User: One leucine, in a loop of the target, has four aromatic side chains of a 67-residue minibinder gathered around it. The target is an amino acid ABC transporter substrate-binding protein from Bacillales.

Target sequence: MKQHLSKSYRLLLTLTIFAVFLTACGTGKTGNSANSDIAKDAQGASTKKVLRVGTSGIYPPFVSKGKDQKLEGYDVDVLNLVGEKLGYEIEWTVAEFSGLFGMMDSGRIDTIANLIAVTDERKEKYDFTDPYAYYSVTLVVKNNRDDIKSMDDLKGKNLGALLGNNMHKYATKWNEEHGNEINIRAYQDVSGTYKEVDMGRIDAFIDSNFVAHSRIKKEGLPLKIFSEKPLYTTENAFPFVKSKENEEFIKQFSKALQELKDSGKLKELSDKWSEIDVTKP

Starting binder: MKAFDADGNFVFDTADMDDALEPFNTSGEKFLFFDDDGKFVMYYDFKTFKLYDPDGKELPLSALFSD

Predicted structure:
């Protein structure tokens, strides 16, 4: 239902129709037993227990559909290896990212595989495994800019961000706390943003280290990041609804994950999917 | 909040926004933001790089990240 009437206020009526999706999403959940019963529900199975995992399936190289339309990526391989060590089969559900936490809350899935960042807000509601991945957030600048290494260096300058993501939120909060001296320019998509840095229309773009590394190389632009001085780092782990059963599973999962780290297997998985080692802070 | 482009297409929910590359497959001059009750509460204008309330008064960018 796309209309090309650029100035029509009748578009607000069509937005009202789409608001019905919001109500239906919130009321359609029937399995509201929010218990994780991984150990219990496996009682009838003679061979293997099942871990139910939700994902958007659109976050390469961590989780996405491969050429055979099956999920692949670093998150997938980590779960398969840990599941093998613990005697679990992985059962996947693909859904939009916005619905994944609600599905976990209602007990339709046990956890989420989407490089979920561990945040203070999320820890209030969920328990997490030990981290299986890390990424850093940094500034993308022209090669000749050694004067921009931190947020303080952007005072009086232009900073680009993707509208609404966590990095835009971080920059906005930092700016408010430090005098609002940075001119933050949010973009609706990443297309051309690195060229905006190259052309000097913005002095820097805030991005993750693995995205920046990949895009600078792919586009062949004379840009750089400061890998040793990230603005911040994130820990990425698998979330679970808080329960005693999930606390026990998380301990088992995290022990198996540590064994993969100690043996070098986790590093091998990181190298398979990424040029940047995602297993280290 | 739920964000829509000027053509009325859903773009993203601010509560569920992730750092993934390419979450937006749309273009346009602005994004319109609606609260959980479906009320229009603010818009971001990509020509000015500013956030506005429905009456066109500039808001601090932090309004985008508060409920």
């Amino acid at each position: 239902m796309k209309q090309h009437l650029s100035k029509s206020y009748r578009l607000l009526l069509t937005l009202t129709i789409f608001a019905v999706f919001l109500t239906a999403c919130g009321t359609g959940k029937t399995g509201n037993s929010a218990n994780s019963d991984i150990a219990k529900d496996a009682q009838g199975a003679s061979t293997k227990k099942v871990l139910r995992v939700g994902t958007s399936g659109i976050y390469p190289p961590f989780v996405s559909k491969g050429k055979d339309q099956k999920l692949e990526g670093y998150d997938v391989d980590v779960l398969n290896l840990v599941g093998e060590k613990l005697g679990y089969e992985i059962e996947w559900t693909v859904a939009e990212f916005s619905g994944l936490f609600g599905m976990m809350d209602s007990g339709r899935i046990d956890t989420i595989a989407n490089l979920i960042a561990v945040t203070d807000e999320r820890k209030e509601k969920y328990d997490f495994t030990d981290p299986y991945a890390y990424y850093s957030v940094t500034l993308v600048v022209k090669n000749n800019r050694d004067d921009i290494k931190s947020m303080d260096d952007l005072k009086g300058k232009n900073l680009g961000a993707l509208l609404g993501n966590n990095m835009h939120k971080y920059a906005t909060k930092w700016n408010e706390e430090h005098g609002n001296e940075i001119n933050i320019r949010a973009y609706q998509d990443v297309s051309g943003t690195y060229k905006e840095v190259d052309m000097g229309r913005i002095d820097a773009f805030i991005d993750s280290n693995f995205v920046a590394h990949s895009r600078i190389k792919k586009e062949g632009l004379p840009l750089k990041i400061f890998s040793e001085k990230p603005l911040y780092t994130t820990e990425n782990a698998f979330p679970f609804v808080k329960s005693k059963e999930n606390e026990e599973f998380i301990k088992q999962f995290s022990k198996a994950l540590q064994e993969l780290k100690d043996s070098g297997k986790l590093k091998e998985l990181s190298d398979k999917w990424s040029e940047i080692d995602v297993t280290k802070p | 909040m739920k964000a829509f482009d000027a053509d009325g297409n859903f773009v993203f929910d601010t509560a569920d926004m992730d750092d993934a590359l390419e979450p937006f497959n749309t273009s346009g001059e602005k994004f319109l933001f609606f609260d959980d009750d479906g009320k229009f509460v603010m818009y971001y204008d990509f020509k000015t790089f500013k956030l506005y309330d429905p009456d066109g008064k500039e808001l601090p960018l932090s309004a985008l990240f508060s409920d």

How do the two fit together?

Advisor: That leucine is the target's Leu163, touched by the binder's Phe24, Phe31, Tyr44 and Phe46. Binder residues 16 to 20 form a loop near the target's Phe97 and Asn166, and a binder helix rests against His168, Thr172 and Ile184. All structures and binding outcomes here come from computational prediction, with nothing measured in an assay.

User: What does the first candidate, F24R, do?

Advisor: The binder's loop residue Phe24 lies against the target's Leu162, Leu163 and Gln188. With arginine there, predicted affinity increases. Arg24 only grazes Gln188 in this model, and the binder's Met17 loses contact with Asn165, so the contacts don't explain the gain. This candidate becomes the parent sequence, the one that further mutations build on.

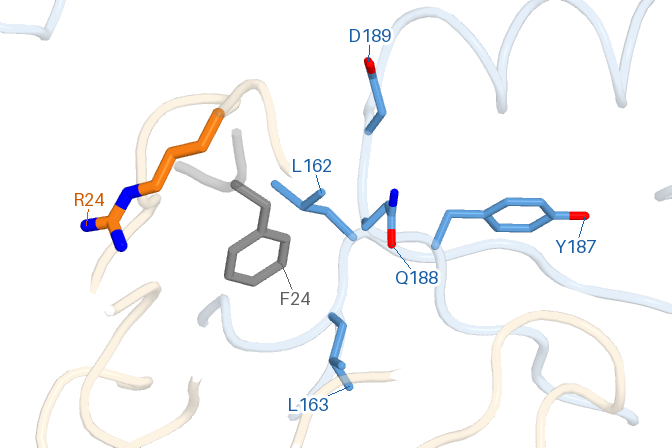
F24R near the target's Leu162, Leu163 and Gln188, with the old side chain gray, the new one orange and target residues blue. Each close-up shows one of several predicted models, with close polar atoms joined by dashes; the discussion ignores those that don't recur across predictions.

User: What about S27I with F46L?

Advisor: Both are in binder loops. Ser27 skims the target's Gln188, while Phe46 covers Leu163, Ala186, Tyr187 and Gln188. Predicted affinity decreases sharply, and no reliable bound arrangement emerges. Leucine may be too small to replace the ring, though S27I could also contribute. The parent sequence stays.

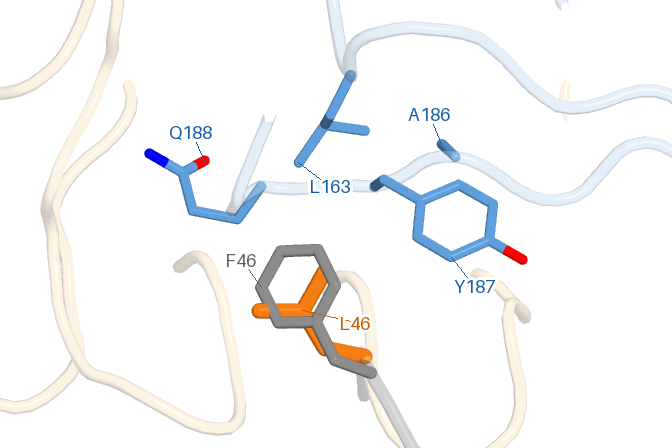
F46L beside the target's Leu163, Ala186, Tyr187 and Gln188.

User: And F46L paired with F65Q?

Advisor: Along with Phe46, this replaces Phe65 of the binder's helix, which rests on the target's His168, Lys169 and Thr172. The result is a large decrease in predicted affinity, and the model cannot place the binder with confidence. Losing two rings plausibly removes too much nonpolar surface. F46L is common to both setbacks but is never tested alone.

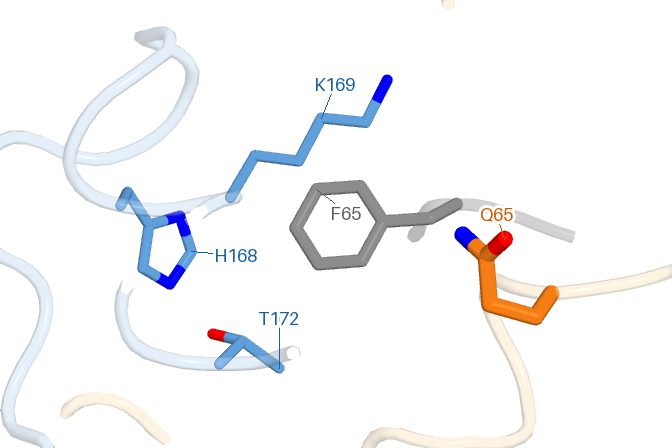
F65Q overlaid beside the target's His168, Lys169 and Thr172.

User: How does D19Q with Y44F fare?

Advisor: In the parent sequence, loop residue Asp19 touches the target's Phe97, hydrogen-bonds to the Ala117 backbone and forms a salt bridge with Arg122. Tyr44, on a binder strand, contacts Leu163 and Ala186 and bonds to the Ala186 backbone. Predicted affinity decreases steeply, leaving no trustworthy model of the complex. One mutation removes a charge and the other a hydroxyl, and either loss could be responsible.

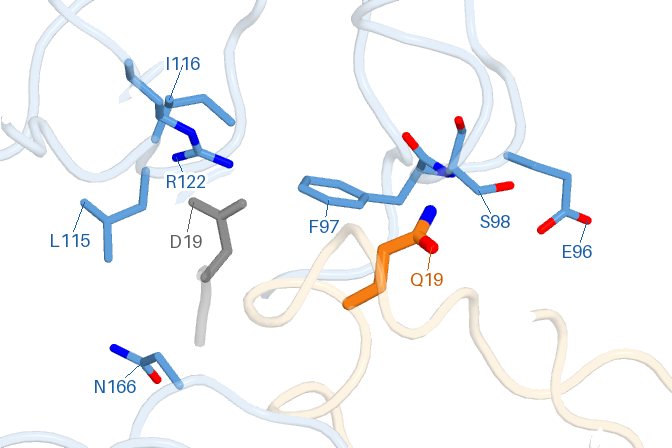
D19Q overlaid near the target's Phe97, Arg122 and Asn166.

User: What happens with P23S?

Advisor: The binder's Pro23 sits in a loop with no lasting target contact. Predicted affinity is essentially unchanged, so the parent sequence is kept. Ser23 finds no partner either. The binder shifts, bringing its Met17 to the target's Lys169 and its Phe33 to Leu163, while its Glu22 leaves Ile58. Proline's rigidity seems dispensable here.

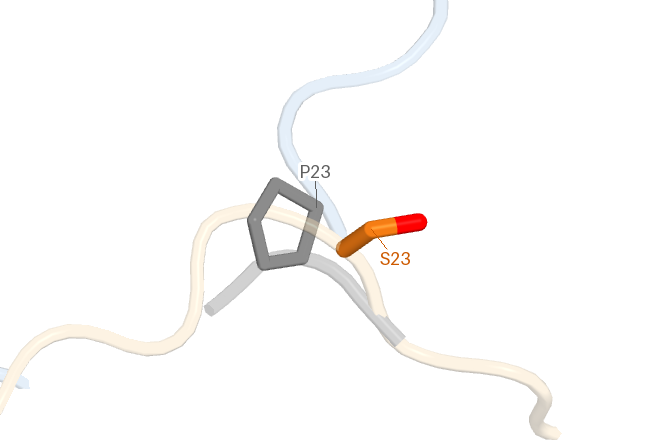
P23S, with no target residue close enough to be drawn.

User: And D19E?

Advisor: This lengthens the binder aspartate that pairs with the target's Arg122 and bonds to Ala117. Predicted affinity holds about level, and the mutation is not adopted. Glu19 only brushes Leu115, Ala117 and Arg122, while the binder's Met17 regains Asn165. Keeping the negative charge may be enough, even without a well-formed salt bridge.

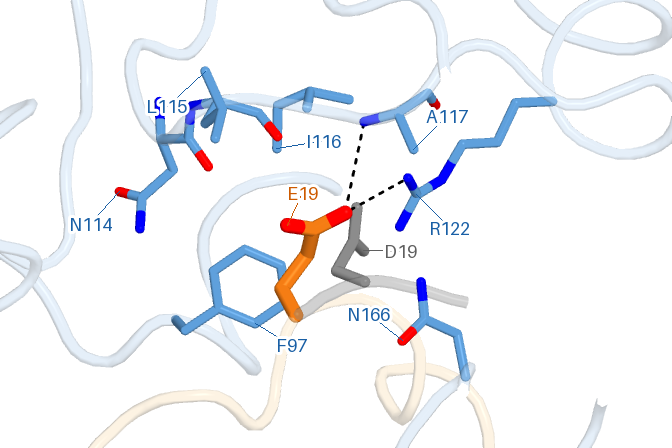
D19E among the target's Leu115, Ala117 and Arg122.

User: What does F10Y do?

Advisor: Phe10, in a binder loop, leans on the target's Ser98. Adding a hydroxyl makes no real difference to predicted affinity, and the parent sequence stands. Tyr10 touches Ser98 only faintly, and the binder's Asp19 trades its Arg122 salt bridge for a hydrogen bond to Tyr135 and contact with Met167. Asp19 apparently has more than one workable set of partners.

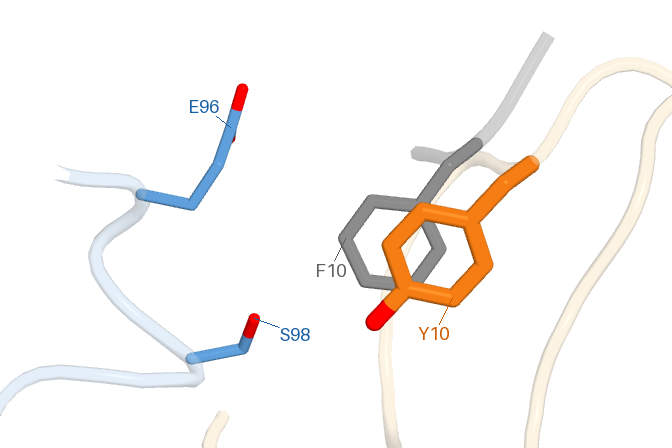
F10Y near the target's Glu96 and Ser98.

User: How about E22D?

Advisor: The binder's loop residue Glu22 reaches the target's Ile58. After the mutation, predicted affinity stays about the same. The shorter Asp22 keeps no steady contact, which suggests that touching Ile58 is worth little. Glu22 is retained.

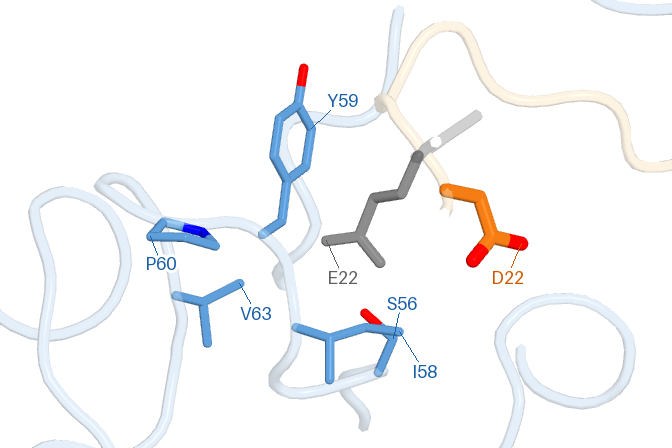
E22D near the target's Ile58 and Tyr59.

User: What comes of D19Y with L61W?

Advisor: Asp19 has its links to the target's Phe97, Ala117 and Arg122, and Leu61, in the binder's helix, touches Ile184. Predicted affinity decreases, so neither mutation is kept. The binder shifts: Tyr19 lies against the target's Tyr59, and Trp61 spreads across Leu163, His168, Thr172, Ile184 and Ala186. The binder's Asp18 takes over the Arg122 salt bridge. The wider contact may fail to repay the loss of Asp19's bonds, or the bulky rings may disturb the fit.

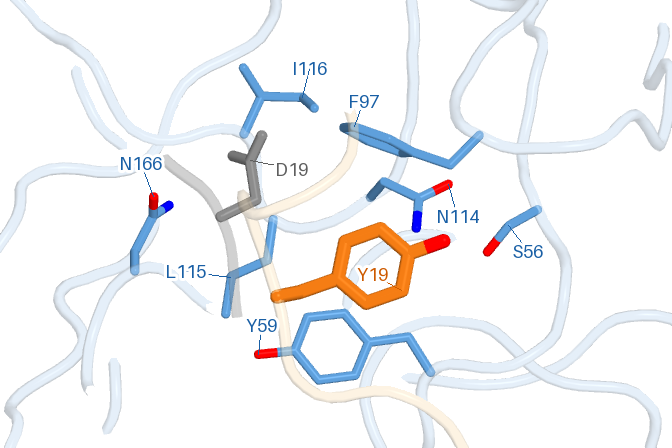
D19Y near the target's Tyr59, Phe97 and Asn166.

User: And M17Q with L61H?

Advisor: The binder's loop residue Met17 touches the target's Gly164 and shares a backbone hydrogen bond with Asn166, while Leu61 meets Ile184. Here predicted affinity increases, and this becomes the parent sequence. His61 keeps the Ile184 contact and adds a hydrogen bond to His168, whereas Gln17 lightly touches Phe97, Arg122, Asn166 and Lys169. The new bond is a plausible cause, but the two mutations' effects cannot be separated.

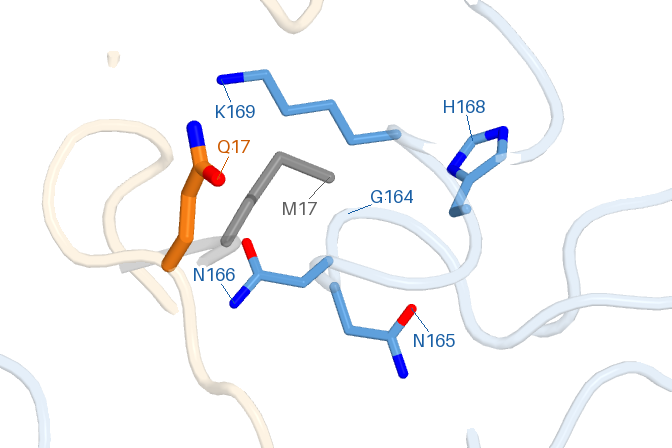
M17Q beside the target's Gly164, Asn166 and Lys169.

User: What about L21V with D55L?

Advisor: Both are binder loop positions. Leu21 nestles against the target's Leu162, Val190 and Val211, and Asp55 has no regular partner. Predicted affinity hardly moves, and the parent sequence remains. Val21 keeps only Leu162, and Leu55 stays clear of the target, so leucine's extra nonpolar contacts at 21 seem to add little.

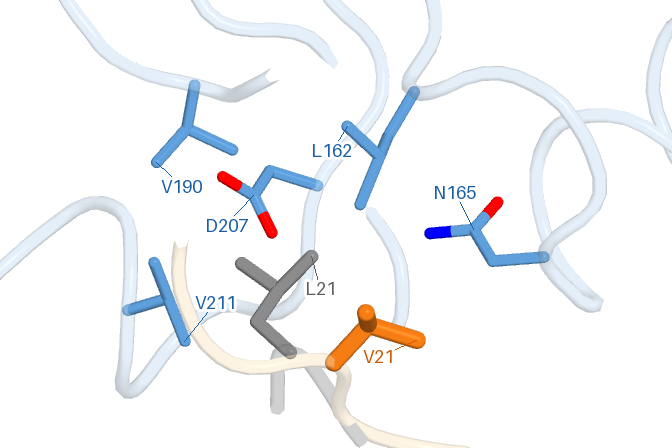
L21V near the target's Leu162, Val190 and Val211.

User: How do F46E and F49E fare together?

Advisor: The binder's Phe46 covers the target's Leu163 and residues 186 to 188, and Phe49, on a binder strand, lies against Arg185 and Tyr187. A large decrease in predicted affinity follows, with no convincing placement of the binder. Glutamate is costly to bury and cannot supply a ring's flat surface, which probably outweighs any attraction to Arg185. Both phenylalanines stay.

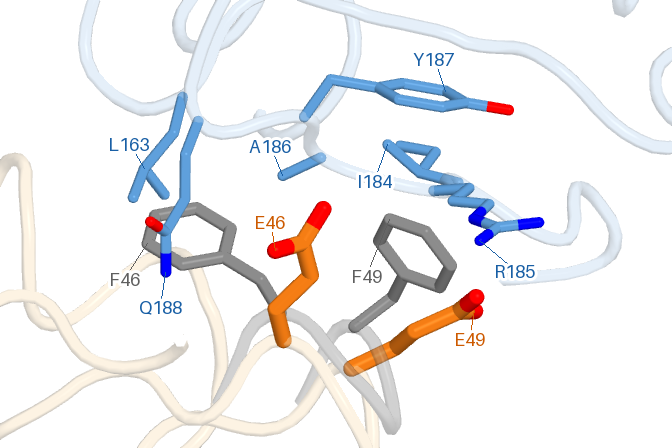
F46E and F49E along the target's Leu163, Arg185, Ala186 and Tyr187.

User: What does R24Y do?

Advisor: In the current parent sequence, Arg24 touches the target's Leu162 and hydrogen-bonds to the backbones of Leu163 and Gln188. With tyrosine, predicted affinity decreases, so arginine stays. Tyr24 contacts Leu162 and Gln188 but keeps only the Leu163 bond. Nearby, the binder's Thr26 loses its bond to Gln188, Leu21 leaves Leu162, and Glu22 leaves Ile58. A flexible side chain with several hydrogen-bond donors seems to suit this spot better than either ring tried.

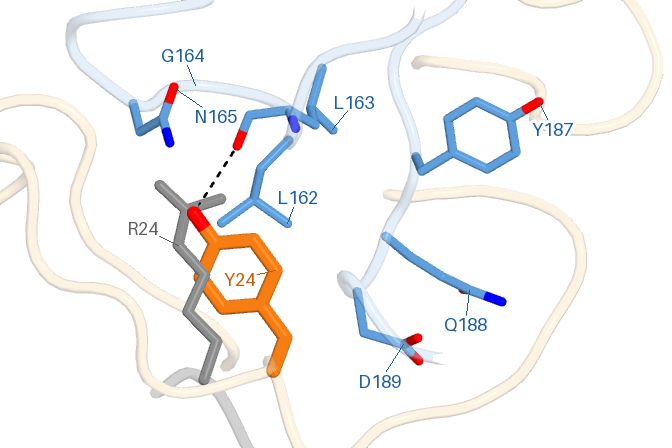
R24Y beside the target's Leu162, Leu163 and Gln188.

User: And H61F?

Advisor: The binder's His61 bonds to the target's His168 and rests on Ile184. Predicted affinity decreases with this swap, and histidine is kept. Phe61 touches His168, Thr172, Ile184 and Ala186 but cannot form the hydrogen bond, and the binder's Phe46 loses Ala186. That polar bond appears to matter more than broader packing.

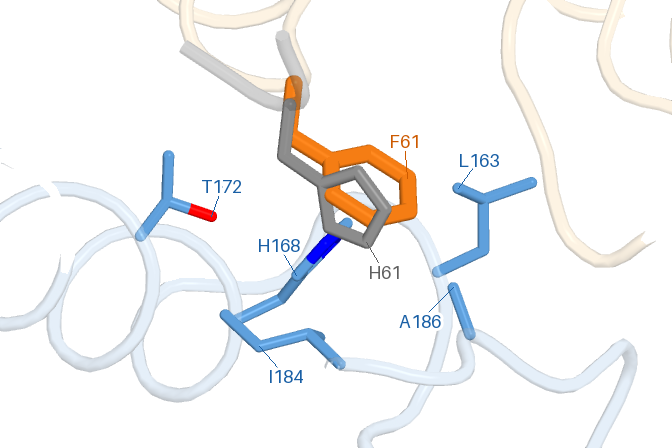
H61F among the target's His168, Thr172, Ile184 and Ala186.

User: What happens with D18L and L21N?

Advisor: In the binder's loop, Asp18 lies on the target's Phe97, and Leu21 on Leu162, Val190 and Val211. The pair increases predicted affinity and gives a new parent sequence. Leu18 touches Phe97 and Asn165 and forms a backbone bond with Asn166. Asn21 hydrogen-bonds to Asn165, Asp207 and the Ile206 backbone while contacting Val190 and Phe205. The binder's Asp16 and Gln17 also gain bonds, to Arg122 and Thr119 respectively. Leucine likely suits the aromatic neighbor and asparagine the polar groups, though neither is tested alone.

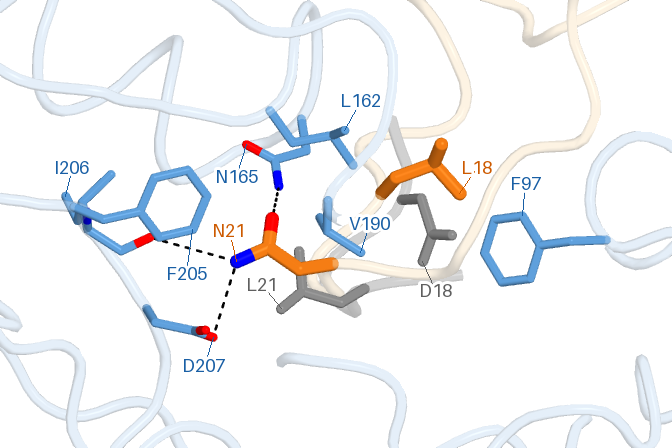
D18L and L21N near the target's Phe97, Asn165, Val190 and Asp207.

User: And L18Q with F65Q?

Advisor: Leu18 has those contacts with the target's Phe97, Asn165 and Asn166, and Phe65 lies over Gly164, His168, Lys169 and Thr172. Predicted affinity decreases greatly, so the parent sequence stands. The binder shifts, neither glutamine holds a steady contact, and its Asp16 and Gln17 lose their backbone bonds to Arg122 and Asn166. Removing two nonpolar anchors probably loosens both loop and helix, in unknown shares.

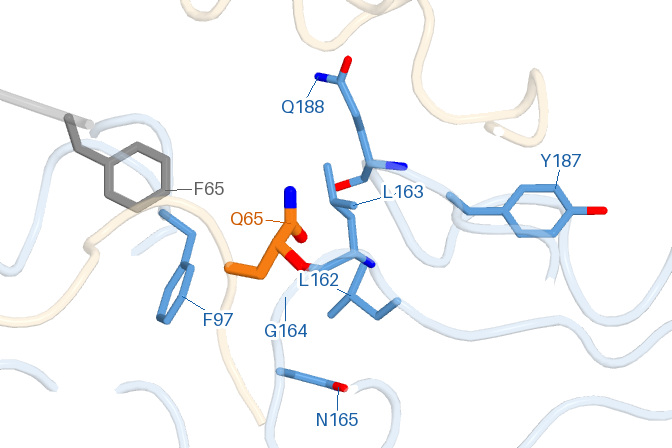
F65Q overlaid, with the target's Phe97, Leu163, Gly164 and Asn165 drawn.

User: Which design comes out best overall?

Advisor: The one carrying M17Q, D18L, L21N, F24R and L61H. Its predicted affinity is far above that of the starting binder, and its interface is modelled with confidence.

Final sequence: MKAFDADGNFVFDTADQLDANEPRNTSGEKFLFFDDDGKFVMYYDFKTFKLYDPDGKELPHSALFSD

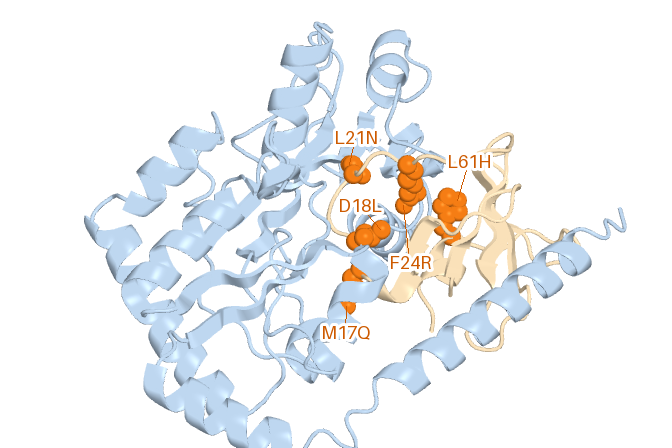
The final complex, with the target pale blue, the binder pale orange and the mutated side chains as orange spheres.

User: So what does this target want from a binder?

Advisor: The predictions favor an aromatic core with well-placed polar groups around it. The binder's Phe31, Tyr44, Phe46 and Phe49 cover the target's Leu163 and residues 185 to 188, while Phe65 covers His168, Lys169 and Thr172. Every candidate that alters Tyr44, Phe46, Phe49 or Phe65 loses much predicted affinity, although each carries two mutations.

Around that core, they favor arginine at binder position 24 to bond with the target's backbone, histidine at 61 to reach His168, and an acidic residue at 19 near Arg122. In the same loop as Asp19, the best design has glutamine at 17, leucine at 18 against Phe97, and asparagine at 21 bonding to Asn165 and Asp207, all introduced in paired mutations. Positions 10, 22, 23 and 55 tolerate the substitutions tried.

The predictions argue against shrinking the core rings or making them polar or charged, and against trading the hydrogen-bonding side chains at 19, 24 and 61 for large hydrophobic rings, even ones that touch more of the target.